A binder for this site on a bacterial cyclase has to match a chemically mixed surface, where hydrophobic side chains lie among charged groups, histidines and exposed backbone. Covering the nonpolar parts is generally favorable, but polar groups that lose their water need new partners.

Target sequence: MLIDLSVKVTRSSNKDALDNEKMVSFGHSGTHFDVMNKEFPLVFTKRKGIVFDVSGIFDRDIDVSDIDISFVEADMFIAFYTGFIEKEYYGTKVYFTLHPQLSDELIDQLIHRRVSIIGIDFAGVRRGIEHTPKDQYCADKGIFIIENLCNLGKVLNGKNIMKFTANTYPINFAGMTGLPCRVVAEVE

The starting design is a helical minibinder of 64 residues: MELNEKQKKLKFIMTEFALEAKFHLGLPMDEILSAIAEYLAKETDNKAFIAHVVQYAKEELEKN

The two are predicted to dock like this:
């Protein structure tokens, strides 16, 4: 069964995409891959994936103890389901400013375990001024964030953990820090 | 202003933050510039560099 993890992008969300100075902001529209100043590694197109249900966590960062880290292996697509994109809807001020966060320790543990992709159903692993520096920090380690996933709850199908095959196809833009991408989960 | 490699990287990161904050988050310019100044003050004591990046970000945001 195929599950589309990508948000629908409308004409109004793309109004800035007309020249090179604005192309950087266009690349951060909808479900996208935070490539920063790197290139998309083509082997990341197909990865073993796992999604963790962390939707019960509020008023604090999602931390290492909130998942079973023993399921995290090298070269995986690690996804975190919060339900925030379904609750607050992509494109609202609340969605971009009050989203959940991953703790710095959780991010560093994922880096240490050499995952390929961190996937989230919210606007960034860190809020505000920490957002862009953390995206760059991960990219410098060869690990990339995909923001604004949706339908991760459908992959979970009432369970707290679900394995899937991740298929990730970014647009092949050069010179952009974000790549809009289609992400599709294969669930057995 | 002539920048070393760490300073070039910080300027790149702060410029990308500024563009995203303006065009995707809709933050007002004064909040964006204040956040950049505060962040860079934690990374360096070089006030001339901080002022350079804040002014550069302001000019980039004003182009749009």
């Amino acid at each position: 069964m195929l599950i589309d993890l990508s948000v629908k992008v409308t004409r109004s969300s793309n109004k800035d995409a007309l020249d090179n100075e604005k192309m950087v902001s266009f690349g951060h529209s909808g479900t996208h891959f935070d490539v920063m100043n790197k290139e998309f590694p083509l082997v990341f197109t197909k990865r073993k994936g796992i999604v963790f249900d962390v939707s019960g966590i509020f008023d604090r960062d999602i931390d290492v103890s909130d998942i079973d880290i023993s399921f995290v292996e090298a070269d995986m697509f690690i996804a975190f389901y919060t339900g925030f994109i379904e609750k607050e809807y992509y494109g609202t001020k609340v969605y971009f400013t009050l989203h959940p966060q991953l703790s710095d320790e959780l991010i560093d543990q994922l880096i240490h375990r050499r995952v390929s992709i961190i996937g989230i159903d919210f606007a960034g692993v860190r809020r505000g001024i920490e957002h862009t520096p953390k995206d760059q920090y991960c990219a410098d380690k060869g690990i990339f964030i995909i923001e604004n996933l949706c339908n991760l709850g459908k992959v979970l199908n009432g369970k707290n953990i679900m394995k899937f095959t991740a298929n990730t196809y970014p647009i092949n833009f050069a010179g952009m820090t974000g790549l809009p991408c289609r992400v599709v989960a294969e669930v057995e | 202003m002539e920048l070393n490699e760490k300073q070039k990287k910080l300027k790149f990161i702060m410029t990308e933050f500024a563009l995203e904050a303006k065009f995707h988050l809709g933050l007002p310019m004064d909040e964006i510039l204040s956040a950049i100044a505060e962040y860079l003050a934690k990374e360096t004591d070089n006030k001339a560099f901080i002022a350079h990046v804040v002014q550069y970000a302001k000019e980039e945001l004003e182009k749009n």

All structures and binding effects here are computed rather than measured, and may be mistaken.

## Round 1: Phe12→Pro and Ile13→Tyr

Against the starting design, Phe12→Pro with Ile13→Tyr computes as negative for binding. In the binder's first helix, Phe12 rests on target Asn37 and Thr177, and Ile13 on target Thr132, Pro133 and Gln136. The variant has no reliable placement. Proline may disrupt the helix and tyrosine may be too bulky, but their effects cannot be separated.

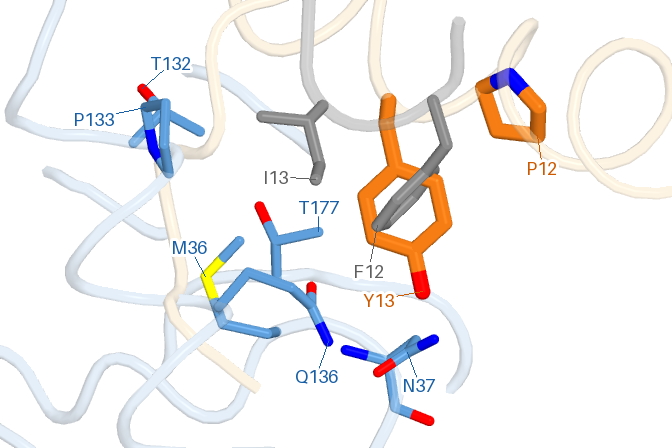
Phe12→Pro and Ile13→Tyr laid onto the earlier pose, with old side chains gray, new ones orange and target residues, including Asn37 and Pro133, blue. These views use one predicted model apiece and draw its polar contacts as dashes; a bond that most other predictions lack is treated as absent in the text.

## Round 2: Lys9→His

With Lys9→His, the binder is expected to bind less tightly. Lys9, in helix 1, forms a salt bridge with target Asp140. Histidine is shorter and mostly neutral, so it probably cannot keep that pairing, although the variant's pose is uncertain.

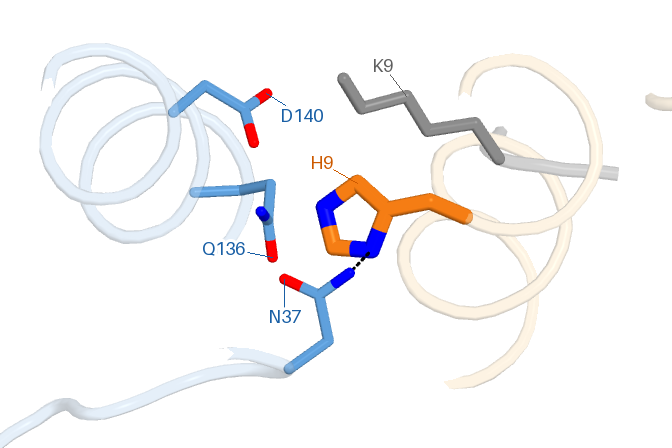
Lys9→His near target Asn37, Gln136 and Asp140.

## Round 3: Phe17→Val

The Phe17→Val variant is modelled as a compromised binder. Phe17, in helix 1, lies against target Ile129, while valine yields no dependable pose. Its branched side chain suits helices poorly and may give up nonpolar contact with nothing in return.

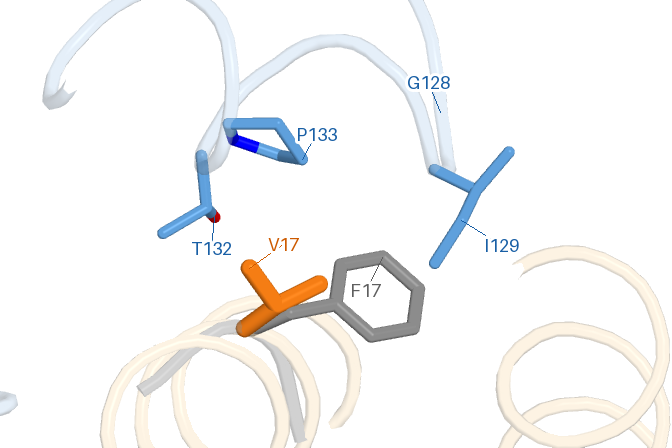
Phe17→Val laid onto the earlier pose, near target Ile129 and Thr132.

## Round 4: Lys9→Asn and His24→Trp

The computed effect of Lys9→Asn with His24→Trp is negative for binding. The pair removes the charge facing target Asp140 and a helix 1 histidine that touches target His28 and hydrogen bonds to the backbone of target Ser25. Where the replacements sit is unclear, and either could be responsible.

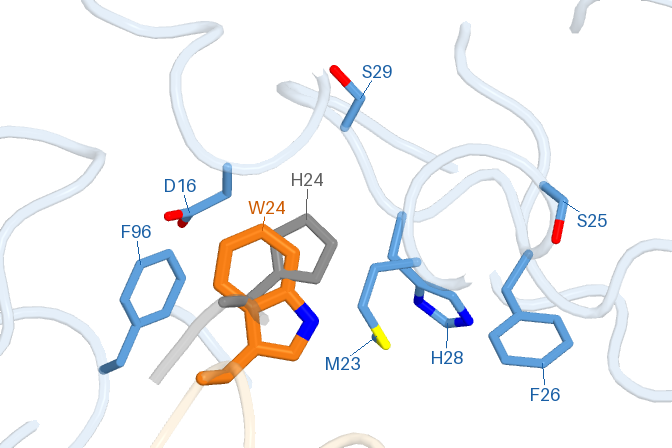
His24→Trp among target Asp16, Ser25, His28 and Phe96.

## Round 5: Phe12→Asn and Glu16→Asn

With Phe12→Asn and Glu16→Asn, weaker binding is expected. Both original residues touch target Thr177, and binder Glu16 also hydrogen bonds to it. The shorter asparagines may fail to reach, though no trustworthy pose confirms this. The starting sequence remains the working design.

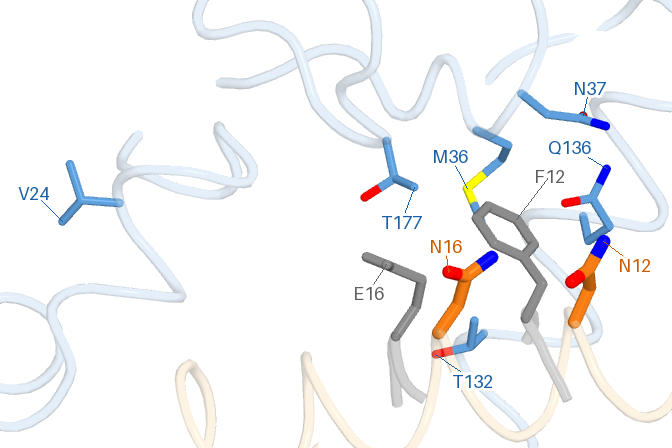
Phe12→Asn and Glu16→Asn near target Val24, Asn37 and Thr177.

## Round 6: Phe17→Asn

The Phe17→Asn variant is predicted to be a greatly improved binder. Asparagine keeps the contact with target Ile129, adds packing and a hydrogen bond with target Thr132, and hydrogen bonds to the backbone of target Gly128. Binder Met14 also gains contact with target Pro133. The amide probably succeeds by satisfying polar groups that neither phenylalanine nor valine can. Asn17 enters the working design.

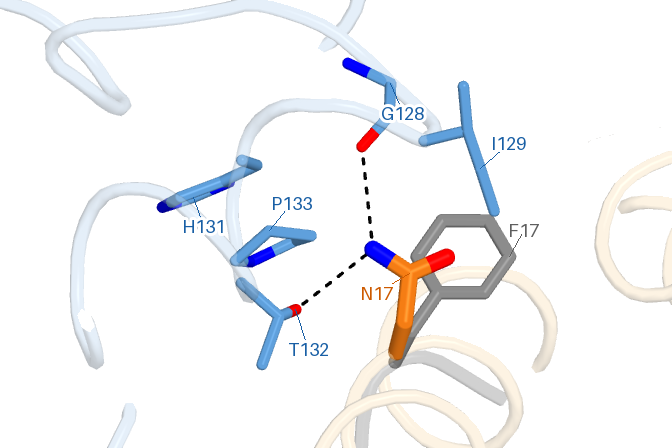
Phe17→Asn beside target Gly128, Ile129 and Thr132.

## Round 7: Glu16→His and Asn17→Leu

Against the new working design, Glu16→His with Asn17→Leu computes as strongly negative for binding. The variant cannot be placed with confidence. Leucine is close to asparagine in size, but its side chain cannot hydrogen bond to target Gly128 or Thr132, and histidine may also lose the bond to target Thr177.

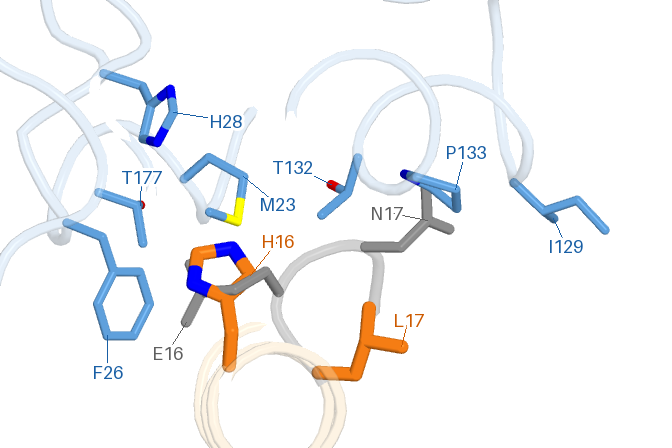
Glu16→His and Asn17→Leu near target Ile129, Thr132 and Thr177.

## Round 8: Phe23→Tyr and His24→Trp

With Phe23→Tyr and His24→Trp, the binder is expected to bind much less tightly. In the working design, Phe23 touches target Asn20, while His24 sits against target His28 and Phe96, hydrogen bonding to target Asp16 and the His28 backbone. The variant's pose is unresolved. Tryptophan may be too large for this niche, as in round 4, but it is never tested alone.

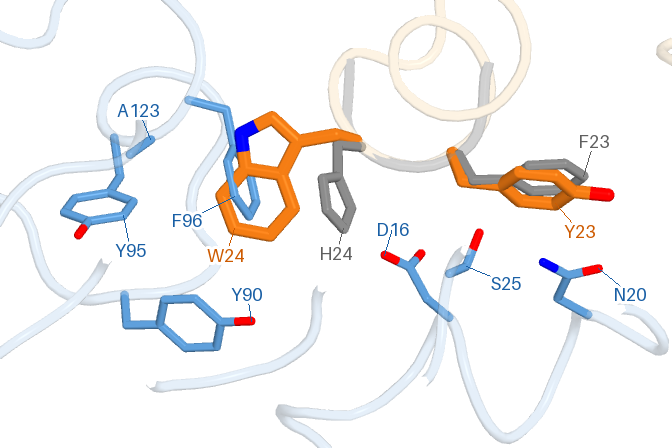
Phe23→Tyr and His24→Trp laid onto the earlier pose, near target Asp16, Asn20 and Phe96.

## Round 9: Glu20→His and Leu25→Glu

The variant with Glu20→His and Leu25→Glu is modelled as an improved binder. In helix 1, position 20 transfers its packing and hydrogen bond from target His28 to His131, and position 25 moves from target Phe96 to Thr97. Glutamate may suit that polar neighbor, but neither mutation can be credited alone. Both are carried forward.

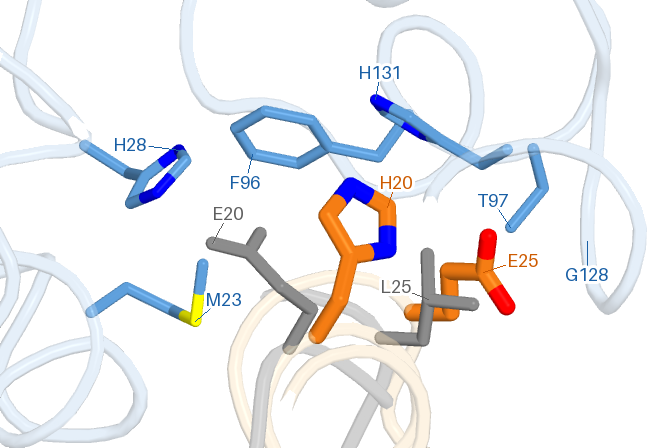
Glu20→His and Leu25→Glu with target His28, Phe96, Thr97 and His131.

## Round 10: Leu19→Tyr and Phe23→Tyr

Leu19→Tyr with Phe23→Tyr computes as positive for binding. On helix 1, Leu19 only grazes target Met23, whereas Tyr19 lies against target Lys22. Binder Phe23, by now against target Asp19, gives way to a tyrosine on target Asn20. Hydroxyl-bearing rings plausibly suit this polar loop, and both join the working design.

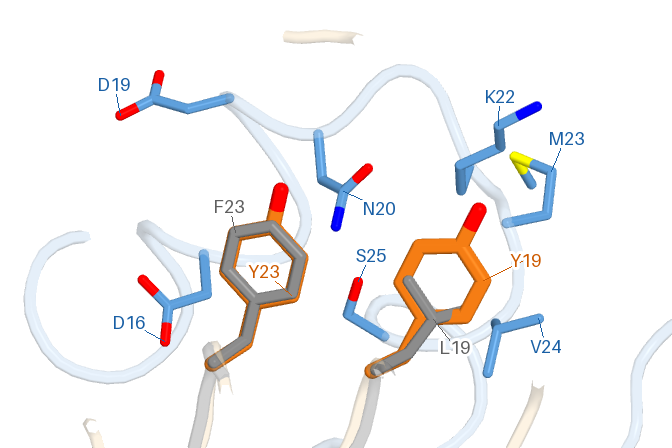
Leu19→Tyr and Phe23→Tyr beside target Asp19, Asn20, Lys22 and Met23.

## Round 11: Ile13→Met and His20→Gly

With Ile13→Met and His20→Gly, much weaker binding is expected. Methionine keeps contact with target Pro133 and Gln136 but loses Thr132. Glycine gives up target His131, only brushes target Met23 and may loosen the helix. A new hydrogen bond from binder Asn17 to the target Thr132 backbone apparently does not compensate.

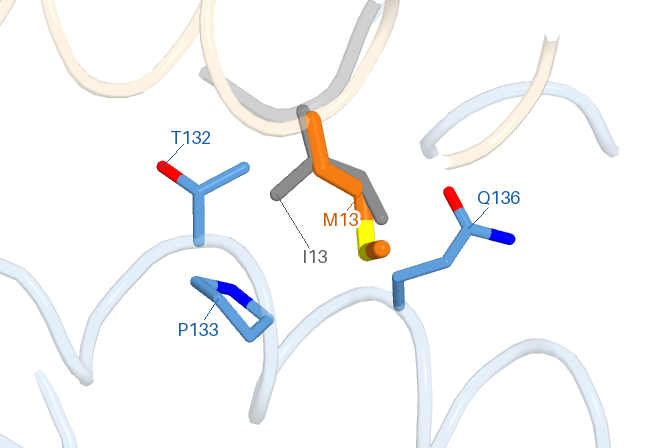
Ile13→Met with target Thr132, Pro133 and Gln136.

## Round 12: His24→Tyr and Tyr39→Met

The variant with His24→Tyr and Tyr39→Met is predicted to be a severely compromised binder. Binder His24 rests on target Phe96, and Tyr39 reaches from helix 2 to target Ile129 and Pro133. Crowding at the first position or loss of the ring at the second could matter, but no reliable pose settles it.

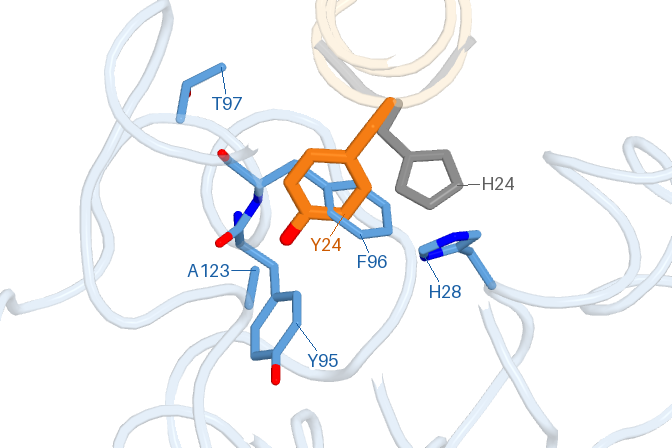
His24→Tyr laid onto the earlier pose, near target His28 and Phe96.

## Round 13: Lys9→Tyr and Ile13→Val

The computed effect of Lys9→Tyr with Ile13→Val is strongly negative for binding. Tyrosine trades the salt bridge with target Asp140 for hydrogen bonds to target Gln136 and the Asn37 backbone, while the smaller valine hardly reaches the target. The binder shifts: its Phe12 leaves target Met36 and Asn37, and its Met14 leaves target Ile129. New contacts, including binder Glu16 with target His28, seem a poor exchange.

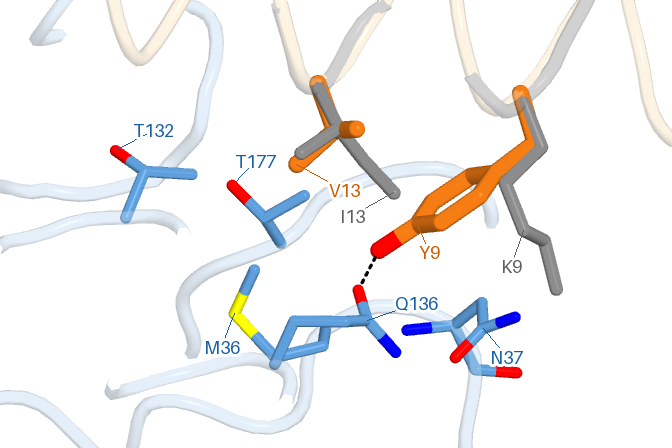
Lys9→Tyr and Ile13→Val near target Asn37 and Gln136, with the old binder laid onto the new pose.

## Round 14: Glu16→Trp and Tyr39→Asp

With Glu16→Trp and Tyr39→Asp, the binder is expected to bind far less tightly. Tryptophan spreads onto target Met23, Phe26, His28 and Thr132 but loses the hydrogen bond to Thr177. Aspartate leaves target Ile129 and scarcely meets Pro133. The pose moves, parting binder Lys9 from target Asp140, which suggests that extra local packing can come at the expense of the wider fit.

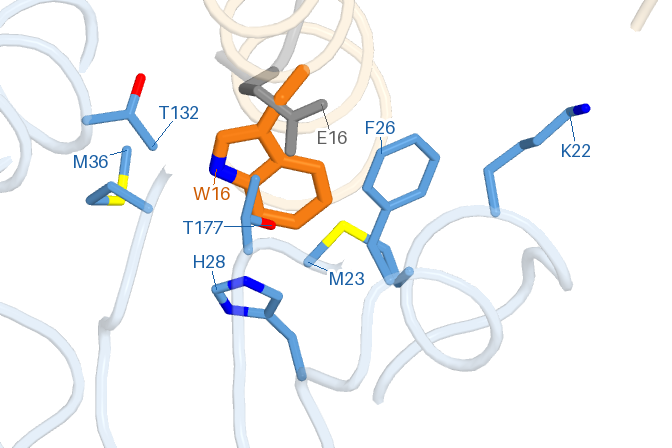
Glu16→Trp among target Met23, Phe26, His28 and Thr177.

## Round 15: Ile13→Phe and Glu16→Leu

The variant with Ile13→Phe and Glu16→Leu is modelled as a much poorer binder. Its placement is uncertain, but phenylalanine may crowd the target helix around Pro133, and leucine cannot replace glutamate's hydrogen bond to target Thr177. Neither is kept.

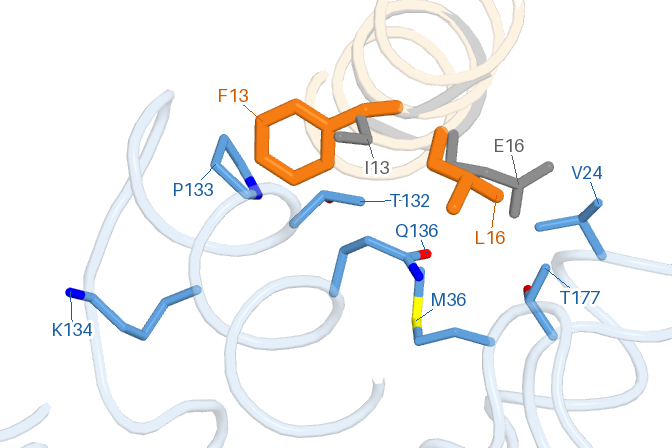
Ile13→Phe and Glu16→Leu laid onto the earlier pose, near target Pro133, Gln136 and Thr177.

## The final design

The best design is that of round 10, which carries Phe17→Asn, Leu19→Tyr, Glu20→His, Phe23→Tyr and Leu25→Glu. It is predicted to bind far better than the start, with a confidently modelled interface.

Final sequence: MELNEKQKKLKFIMTENAYHAKYHEGLPMDEILSAIAEYLAKETDNKAFIAHVVQYAKEELEKN

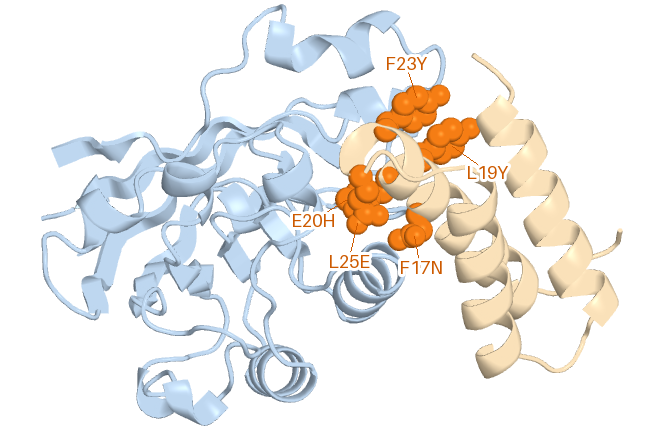
The final complex, with the target pale blue, the binder pale orange and side chains that differ from the start as orange spheres.

## What the target wants

The predictions favor a first helix that mixes packing with well-placed polar groups. Single mutations give the clearest evidence: a small amide at binder position 17 for target Gly128 and Thr132, and a long positive side chain at position 9 for target Asp140. Paired mutations support binder tyrosines at 19 and 23 along the target loop at Asn20 and Lys22, histidine at 20 against target His131, and glutamate at 25, which in the final model touches target Thr97 and hydrogen bonds to the Gly128 backbone.

The predictions also favor keeping binder Phe12, Ile13 and Tyr39 for packing, Glu16 for its hydrogen bond to target Thr177, and His24 as a compact ring against target Phe96, although these are only changed in pairs. They disfavor losing the charge at 9, proline or asparagine at 12, nonpolar side chains at 16 or 17, glycine at 20, and bulkier aromatic side chains at 13 or 24.